Student: I have a nanobody designed against a fungal PBDC1 homolog. How does it sit on the target?

Target: MSLTQQIDPDNVPNYEDMEKQFAVKAVQHMTVYWSILEKLPGSRLRLTRLDDQIFEHFKREFPDFDPAQELDEDAMKSKQGKEKWRKFSMAYEKGDNKIEDYNFGTMLRKSPKTEYGEKETIFAVRMQFYAIEIARNRAGLNDWIYENAQKEQKKS

Starting nanobody: QVQLVESGGGSVQAGGSLRLSCAASGSTFIGYVMGWFRQAPGKEREGVAALISASGSAYYANSVKGRFTVSLDNAKNTVYLQMNSLKPEDTALYYCAAAINPFNLSLSPSSYDYWGQGTQVTVSA

The predicted pose of the binder on its target:
Amino acid sequence: MSLTQQIDPDNVPNYEDMEKQFAVKAVQHMTVYWSILEKLPGSRLRLTRLDDQIFEHFKREFPDFDPAQELDEDAMKSKQGKEKWRKFSMAYEKGDNKIEDYNFGTMLRKSPKTEYGEKETIFAVRMQFYAIEIARNRAGLNDWIYENAQKEQKKS
Amino acid sequence: QVQLVESGGGSVQAGGSLRLSCAASGSTFIGYVMGWFRQAPGKEREGVAALISASGSAYYANSVKGRFTVSLDNAKNTVYLQMNSLKPEDTALYYCAAAINPFNLSLSPSSYDYWGQGTQVTVSA
Repeated sequence: MSLTQQIDPDNVPNYEDMEKQFAVKAVQHMTVYWSILEKLPGSRLRLTRLDDQIFEHFKREFPDFDPAQELDEDAMKSKQGKEKWRKFSMAYEKGDNKIEDYNFGTMLRKSPKTEYGEKETIFAVRMQFYAIEIARNRAGLNDWIYENAQKEQKKS
Repeated sequence: QVQLVESGGGSVQAGGSLRLSCAASGSTFIGYVMGWFRQAPGKEREGVAALISASGSAYYANSVKGRFTVSLDNAKNTVYLQMNSLKPEDTALYYCAAAINPFNLSLSPSSYDYWGQGTQVTVSA
């Protein structure tokens, strides 16, 4: 087995363990995120220490993105979309801009208007999640989750 | 900007118990991962316990599993470390820390953005 080929490190021998860990971490991350949004308005929430940098980077690379609209899953999964998101994500792999979980998995709602659900959710990389959810949160598009949870807590 | 203040340290005989408190001000800790760390003289700071504040999920260093418990009180914006069956090797300055990324448990000091000044725990034989 060659360890020095010009192959992406994601092709190392323990990919099956990475895929299992990817899925487990995705469900855990989704569950925690939903719990946070129920307890703190998204517009007041920080997701990383680099939220400002991620937000500006996202607007620069995806200037036509509208956080209020449903995600275009086919565009994101296309060859060009995957390459663009890989480039975006790699900016946070190393150095002063490092984000520890930049390439972990998560679940991402297709629209900010729905809860998580089988048909309303796609599998995503953490940097896709951070870029999109920071934009949704800063636009106030997730605040209804908190407001609904507060109403439910006040019922006797 | 969050400010953290630890309390509850002191001296205890081996086998005893202490409860440390970490009060957070300036922001609710719901959006943070909270950590407990300790540092003995001449040693590196090491992670003891971590807690995802929003979910209550916790992770412990192997050296303290079954003896230490991290918990939270949302109303007081306070995190606790209950330390039971204390041993002399638990003697250290204990720190509370908060990480802005609220999703991932970590016992690595480099994952944490805010730190308290520490509270001393001394366990005599």

Tutor: Every structure and outcome here is computed, and no binding has been measured. Numbering runs sequentially along each chain, with no antibody scheme.

In CDR3, the binder's F103 nestles among the target's H29, V32, Y33, L47, F129 and Y130, and P102 rests against I36 and L47. Binder I100 lies along the target's R46, T48 and R49, while N104 hydrogen-bonds to target D101 and R126. The binder's Y32 and Y114 both hydrogen-bond to target R46. Binder I30 leans on target K39, and A54 meets the same helix at S35, I36 and K39.

Student: The first trial is Y32→L, replacing the CDR1 tyrosine that hydrogen-bonds to target R46. What happens?

Tutor: It ranks worse, so the start remains the incumbent, our best design so far. Leucine keeps no lasting contact with the target. It has neither the hydroxyl nor the ring, and this trial cannot say which is missed.

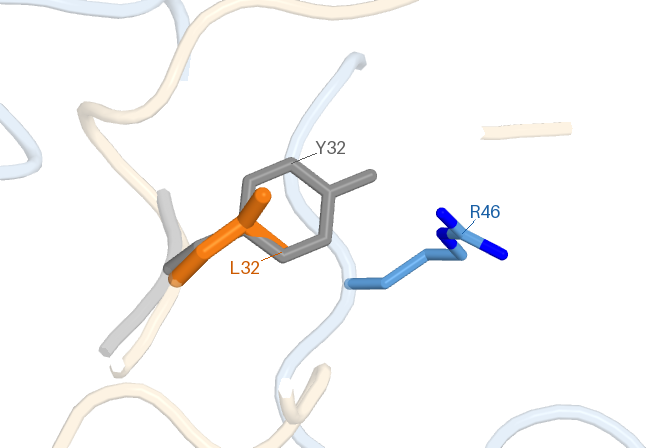
Binder edit Y32→L near target R46, with the old side chain gray, the new one orange and target residues blue. These views use one predicted model apiece and draw its polar contacts as dashes; some don't hold up in repeat predictions, and the text doesn't count them.

Student: What about N101→D in CDR3? That asparagine only grazes the target's L47 and Y130.

Tutor: The variant is a better predicted binder and becomes the incumbent. The new aspartate sits near the target's own D101, where like charges should repel, so the contacts don't explain the gain.

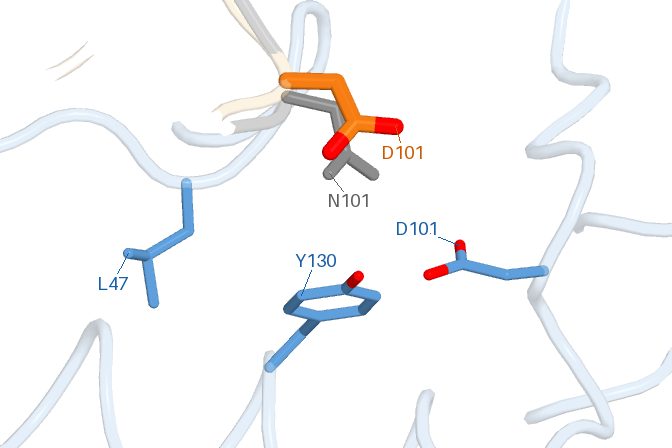
Binder edit N101→D with target L47, D101 and Y130.

Student: Next is N104→Q/S110→G, both in CDR3. N104 hydrogen-bonds to target D101, and S110 makes a backbone hydrogen bond to target R49.

Tutor: That pair ranks far worse. Both bonds survive, and the glutamine also presses against target D101, but binder I100 loses its packing against R46. A longer side chain at 104 or a more flexible backbone at 110 might unsettle the loop, though I can't separate the two.

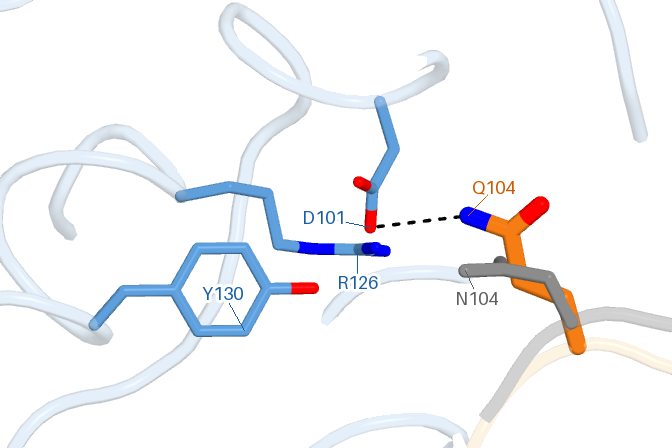
Binder edit N104→Q with target D101, R126 and Y130.

Student: And I30→R? In the incumbent, this CDR1 isoleucine rests against the target's K39 and L40.

Tutor: It is predicted to bind far more weakly. The nanobody takes a different pose, with the arginine forming a salt bridge to target E93 and a backbone hydrogen bond to R86, close to the like-charged K94. A positive side chain probably suits the original spot beside K39 poorly, and a salt bridge elsewhere doesn't compensate.

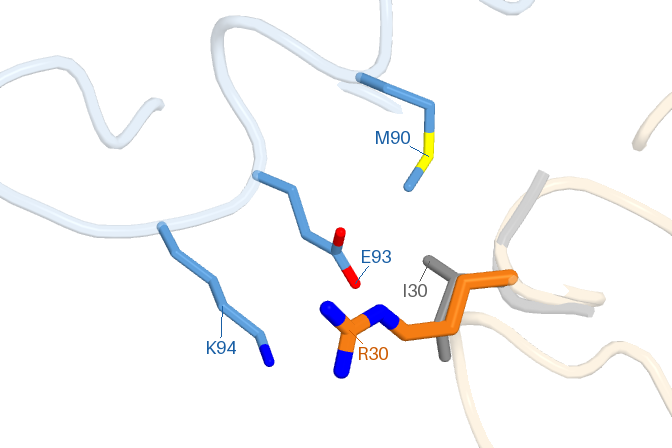
Binder edit I30→R with target M90, E93 and K94, the old binder laid onto the new pose.

Student: How about S110→F/Y114→W in CDR3? The serine has its backbone bond to target R49, and the tyrosine hydrogen-bonds to target R46.

Tutor: By the model, this one is much less likely to bind. Neither new ring stays in contact with the target, so both links to the arginines are gone. The extra bulk may fit poorly, but either edit could be responsible.

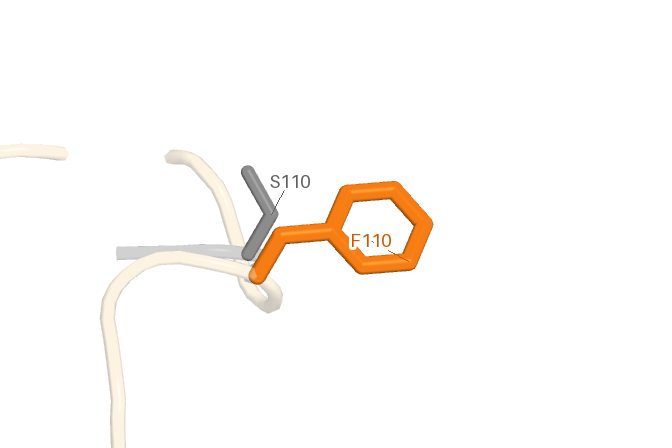
Binder edit S110→F, with no target residue near enough to be drawn.

Student: Then F103→S/D113→W. F103 fills the pocket lined by target residues such as Y33, L47 and F129, and D113 lies against target R49 in a salt bridge.

Tutor: The result is a far poorer predicted binder. It cannot be placed reliably on the target, so there are no new contacts to read. I suspect that a small polar serine leaves the largely hydrophobic pocket empty, although the tryptophan may contribute too.

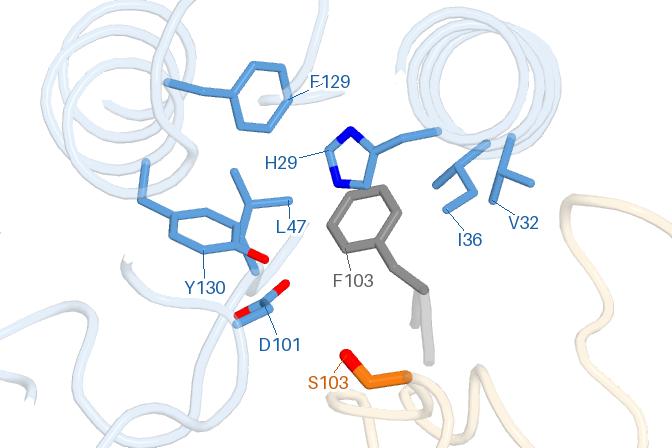
Binder edit F103→S with target H29, V32, I36, L47, D101, F129 and Y130, the variant laid onto the earlier pose.

Student: What does L105→P/D113→Q do? In CDR3, L105 has no lasting target contact, and D113 has that salt bridge to target R49.

Tutor: It ranks better, and both edits join N101→D in the incumbent. The proline stays off the target, the glutamine only brushes R49, and binder S110 and S111 lose their backbone bonds to that arginine. In exchange, binder I100 gains a backbone-to-backbone hydrogen bond with R49, and N104 settles against target D101. Proline restricts the backbone and may favor this loop shape, but neither edit is tested alone. The salt bridge, at least, is dispensable here.

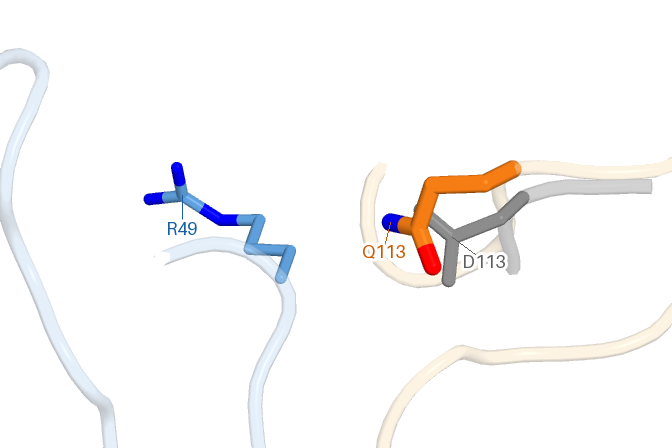
Binder edit D113→Q beside target R49.

Student: Now D101→V/N104→D. The binder's D101 just skims target L47, while N104 touches and hydrogen-bonds to the target's D101.

Tutor: This ranks far worse, with no dependable placement of the nanobody. Asparagine's amide can donate a hydrogen bond to a carboxylate, whereas aspartate normally cannot and brings a repelling charge. That is a plausible cause, but the valine also removes the aspartate that helped earlier.

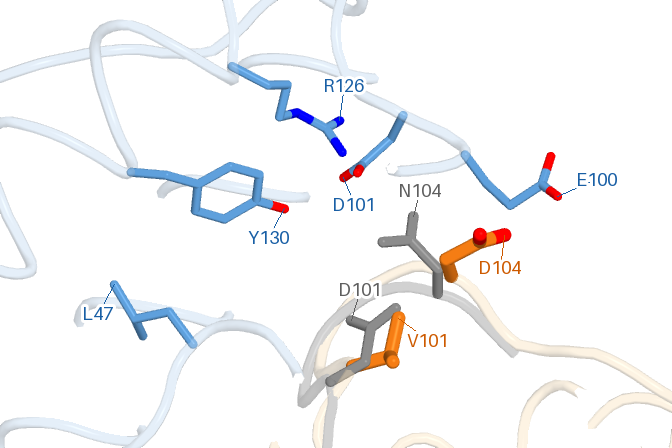
Binder edits D101→V/N104→D with target L47, E100, D101, R126 and Y130, the variant laid onto the earlier pose.

Student: And F103→D/Y114→H? F103 still fills its pocket, while Y114 now has only a glancing contact with target R46.

Tutor: Predicted binding is far weaker, and again no trustworthy pose emerges. Burying a charge among hydrophobic side chains is costly, so the aspartate is the likelier cause. Both replacements of F103 come with a second edit, but they agree in suggesting that the pocket needs a large nonpolar group.

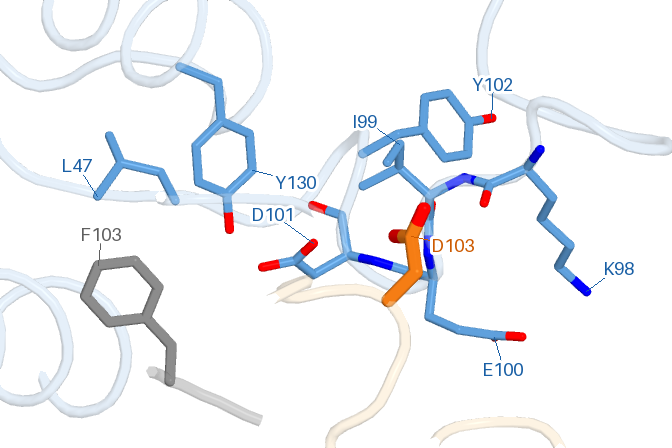
Binder edit F103→D with target L47, K98, I99, E100, D101, Y102 and Y130, the variant laid onto the earlier pose.

Student: What of V33→T/A54→V? Binder V33 in CDR1 makes no regular target contact, and A54 in CDR2 touches target I36.

Tutor: This design is predicted to bind more tightly, so the incumbent takes both edits. T33 also stays clear of the target, while V54 lies against S35, I36 and K39. Valine's extra methyl groups probably cover that helix better, though an indirect effect of the threonine remains possible.

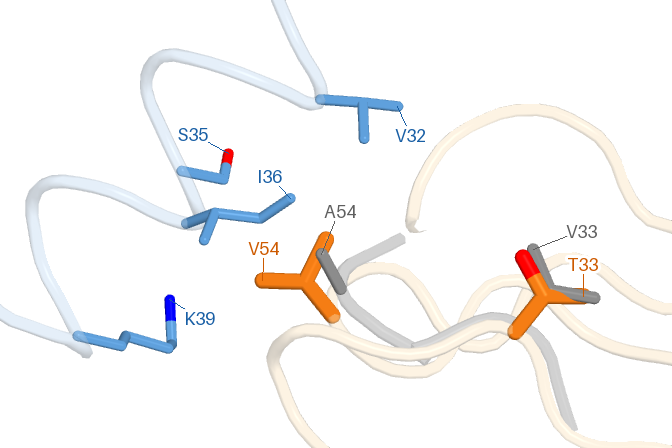
Binder edits V33→T/A54→V with target V32, S35, I36 and K39.

Student: Next, I100→V. The isoleucine lies along the target's R46, T48 and R49, and its backbone bonds to that of R49.

Tutor: The ranking is about the same, and the incumbent keeps isoleucine. Valine preserves the packing and the backbone bond. Both residues are hydrophobic and branch close to the backbone, and isoleucine's extra carbon seems to add little.

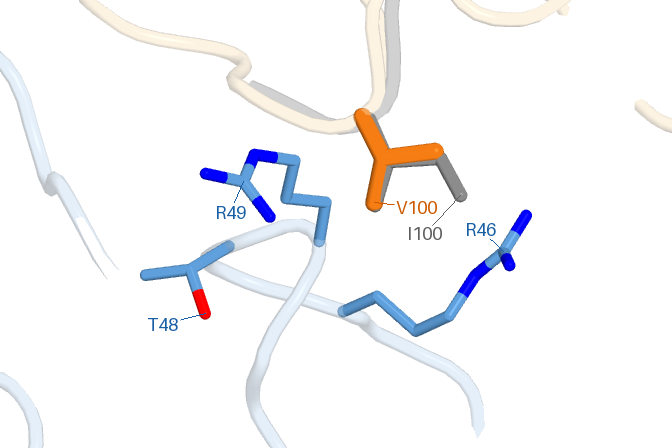
Binder edit I100→V with target R46, T48 and R49.

Student: What about I52→L/I100→Y? I52 in CDR2 rests against target V32, and I100 has the contacts we just discussed.

Tutor: They make a much poorer predicted binder. The pose shifts, and the leucine hardly reaches target V32. The tyrosine lies against R46 and hydrogen-bonds to its backbone, but lets go of T48 and R49. Binder F103 loses target F129, I30 slides from K39 to L40, and V54 gains a backbone bond to K39. The tyrosine may be too large to preserve the fit, though the leucine could share the blame.

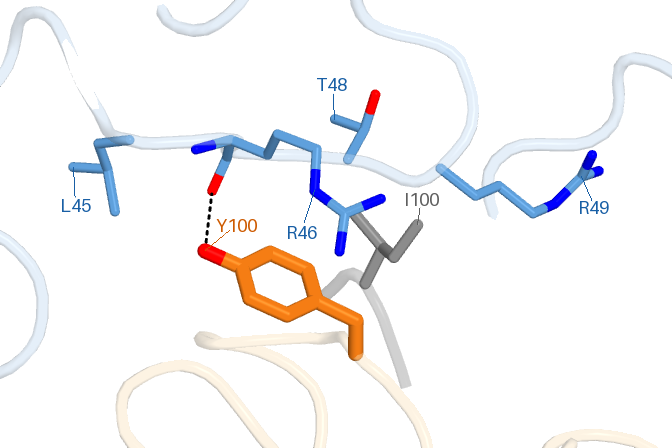
Binder edit I100→Y with target L45, R46, T48 and R49.

Student: And Y32→E/I100→Q? Binder Y32 hydrogen-bonds to target R46, and I100 lies along the loop from R46 to R49.

Tutor: The model makes binding far less likely. Despite its opposite charge, the glutamate forms no stable contact with R46. The glutamine keeps the backbone bond to R49 but loses the packing, and binder I52 comes away from target V32. Whichever edit matters more, the backbone bond alone appears insufficient.

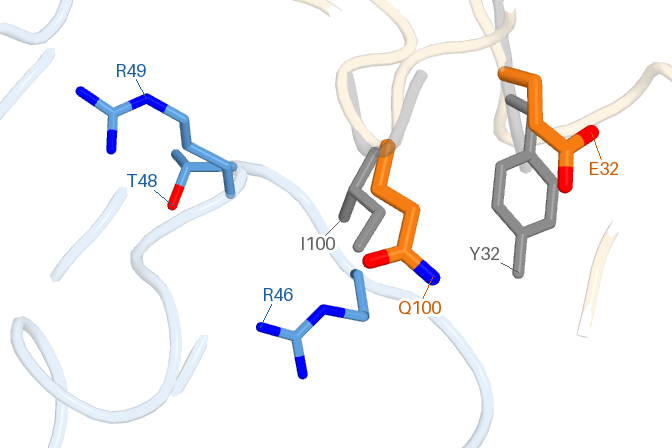
Binder edits Y32→E/I100→Q with target R46, T48 and R49.

Student: How does Y32→F fare? It removes the hydroxyl from the tyrosine that bonds to target R46.

Tutor: Predicted binding is essentially unchanged, and the incumbent stands. Phenylalanine loses the hydrogen bond and only brushes R46. Since leucine ranks worse here, as does the pair containing glutamate, the ring seems to matter more than the bond, perhaps by supporting the binder's own loops.

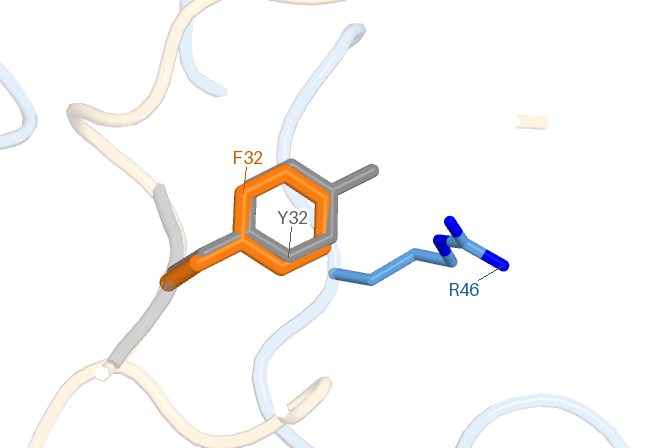
Binder edit Y32→F beside target R46.

Student: And T28→S in CDR1, where the threonine leans on target L40?

Tutor: It ranks about level, so threonine stays. Serine lacks the methyl group and makes only faint contact with L40, which suggests that this contact contributes little.

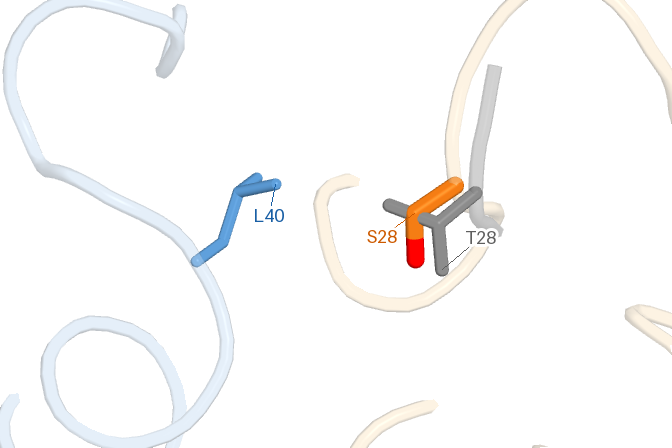
Binder edit T28→S beside target L40.

Student: Which design is best overall?

Tutor: The incumbent carrying V33→T/A54→V/N101→D/L105→P/D113→Q. It ranks far better than the start, and its interface is predicted with confidence.

Final nanobody: QVQLVESGGGSVQAGGSLRLSCAASGSTFIGYTMGWFRQAPGKEREGVAALISVSGSAYYANSVKGRFTVSLDNAKNTVYLQMNSLKPEDTALYYCAAAIDPFNPSLSPSSYQYWGQGTQVTVSA

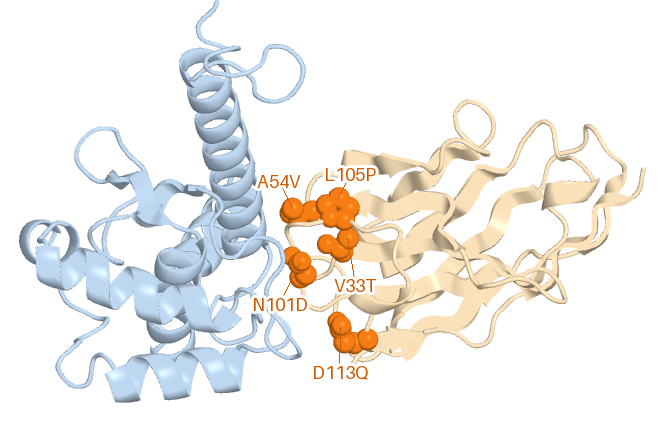
The final complex, with the target pale blue, the binder pale orange and side chains that differ from the start shown as orange spheres.

Student: So what does this target want from a binder?

Tutor: The predictions favor a large hydrophobic ring at binder 103, filling the pocket of target H29, V32, Y33, L47, F129 and Y130, with P102 alongside. They favor isoleucine or valine at 100 along the target's R46 to R49 loop, an aromatic ring at 32, and asparagine at 104 facing target D101. Nonpolar I30, I52 and V54 cover the target helix from V32 to K39, while Y114 and Q113 meet R46 and R49. Aspartate at binder 101 is favored for reasons the contacts don't reveal, and T33, V54, P105 and Q113 are supported only as parts of pairs.

The predictions disfavor arginine at binder 30 and leucine at 32. With less certainty, because the edits come in pairs, they also argue against small or charged residues at 103, tyrosine or glutamine at 100, glutamine or aspartate at 104, and added bulk at 110 and 114.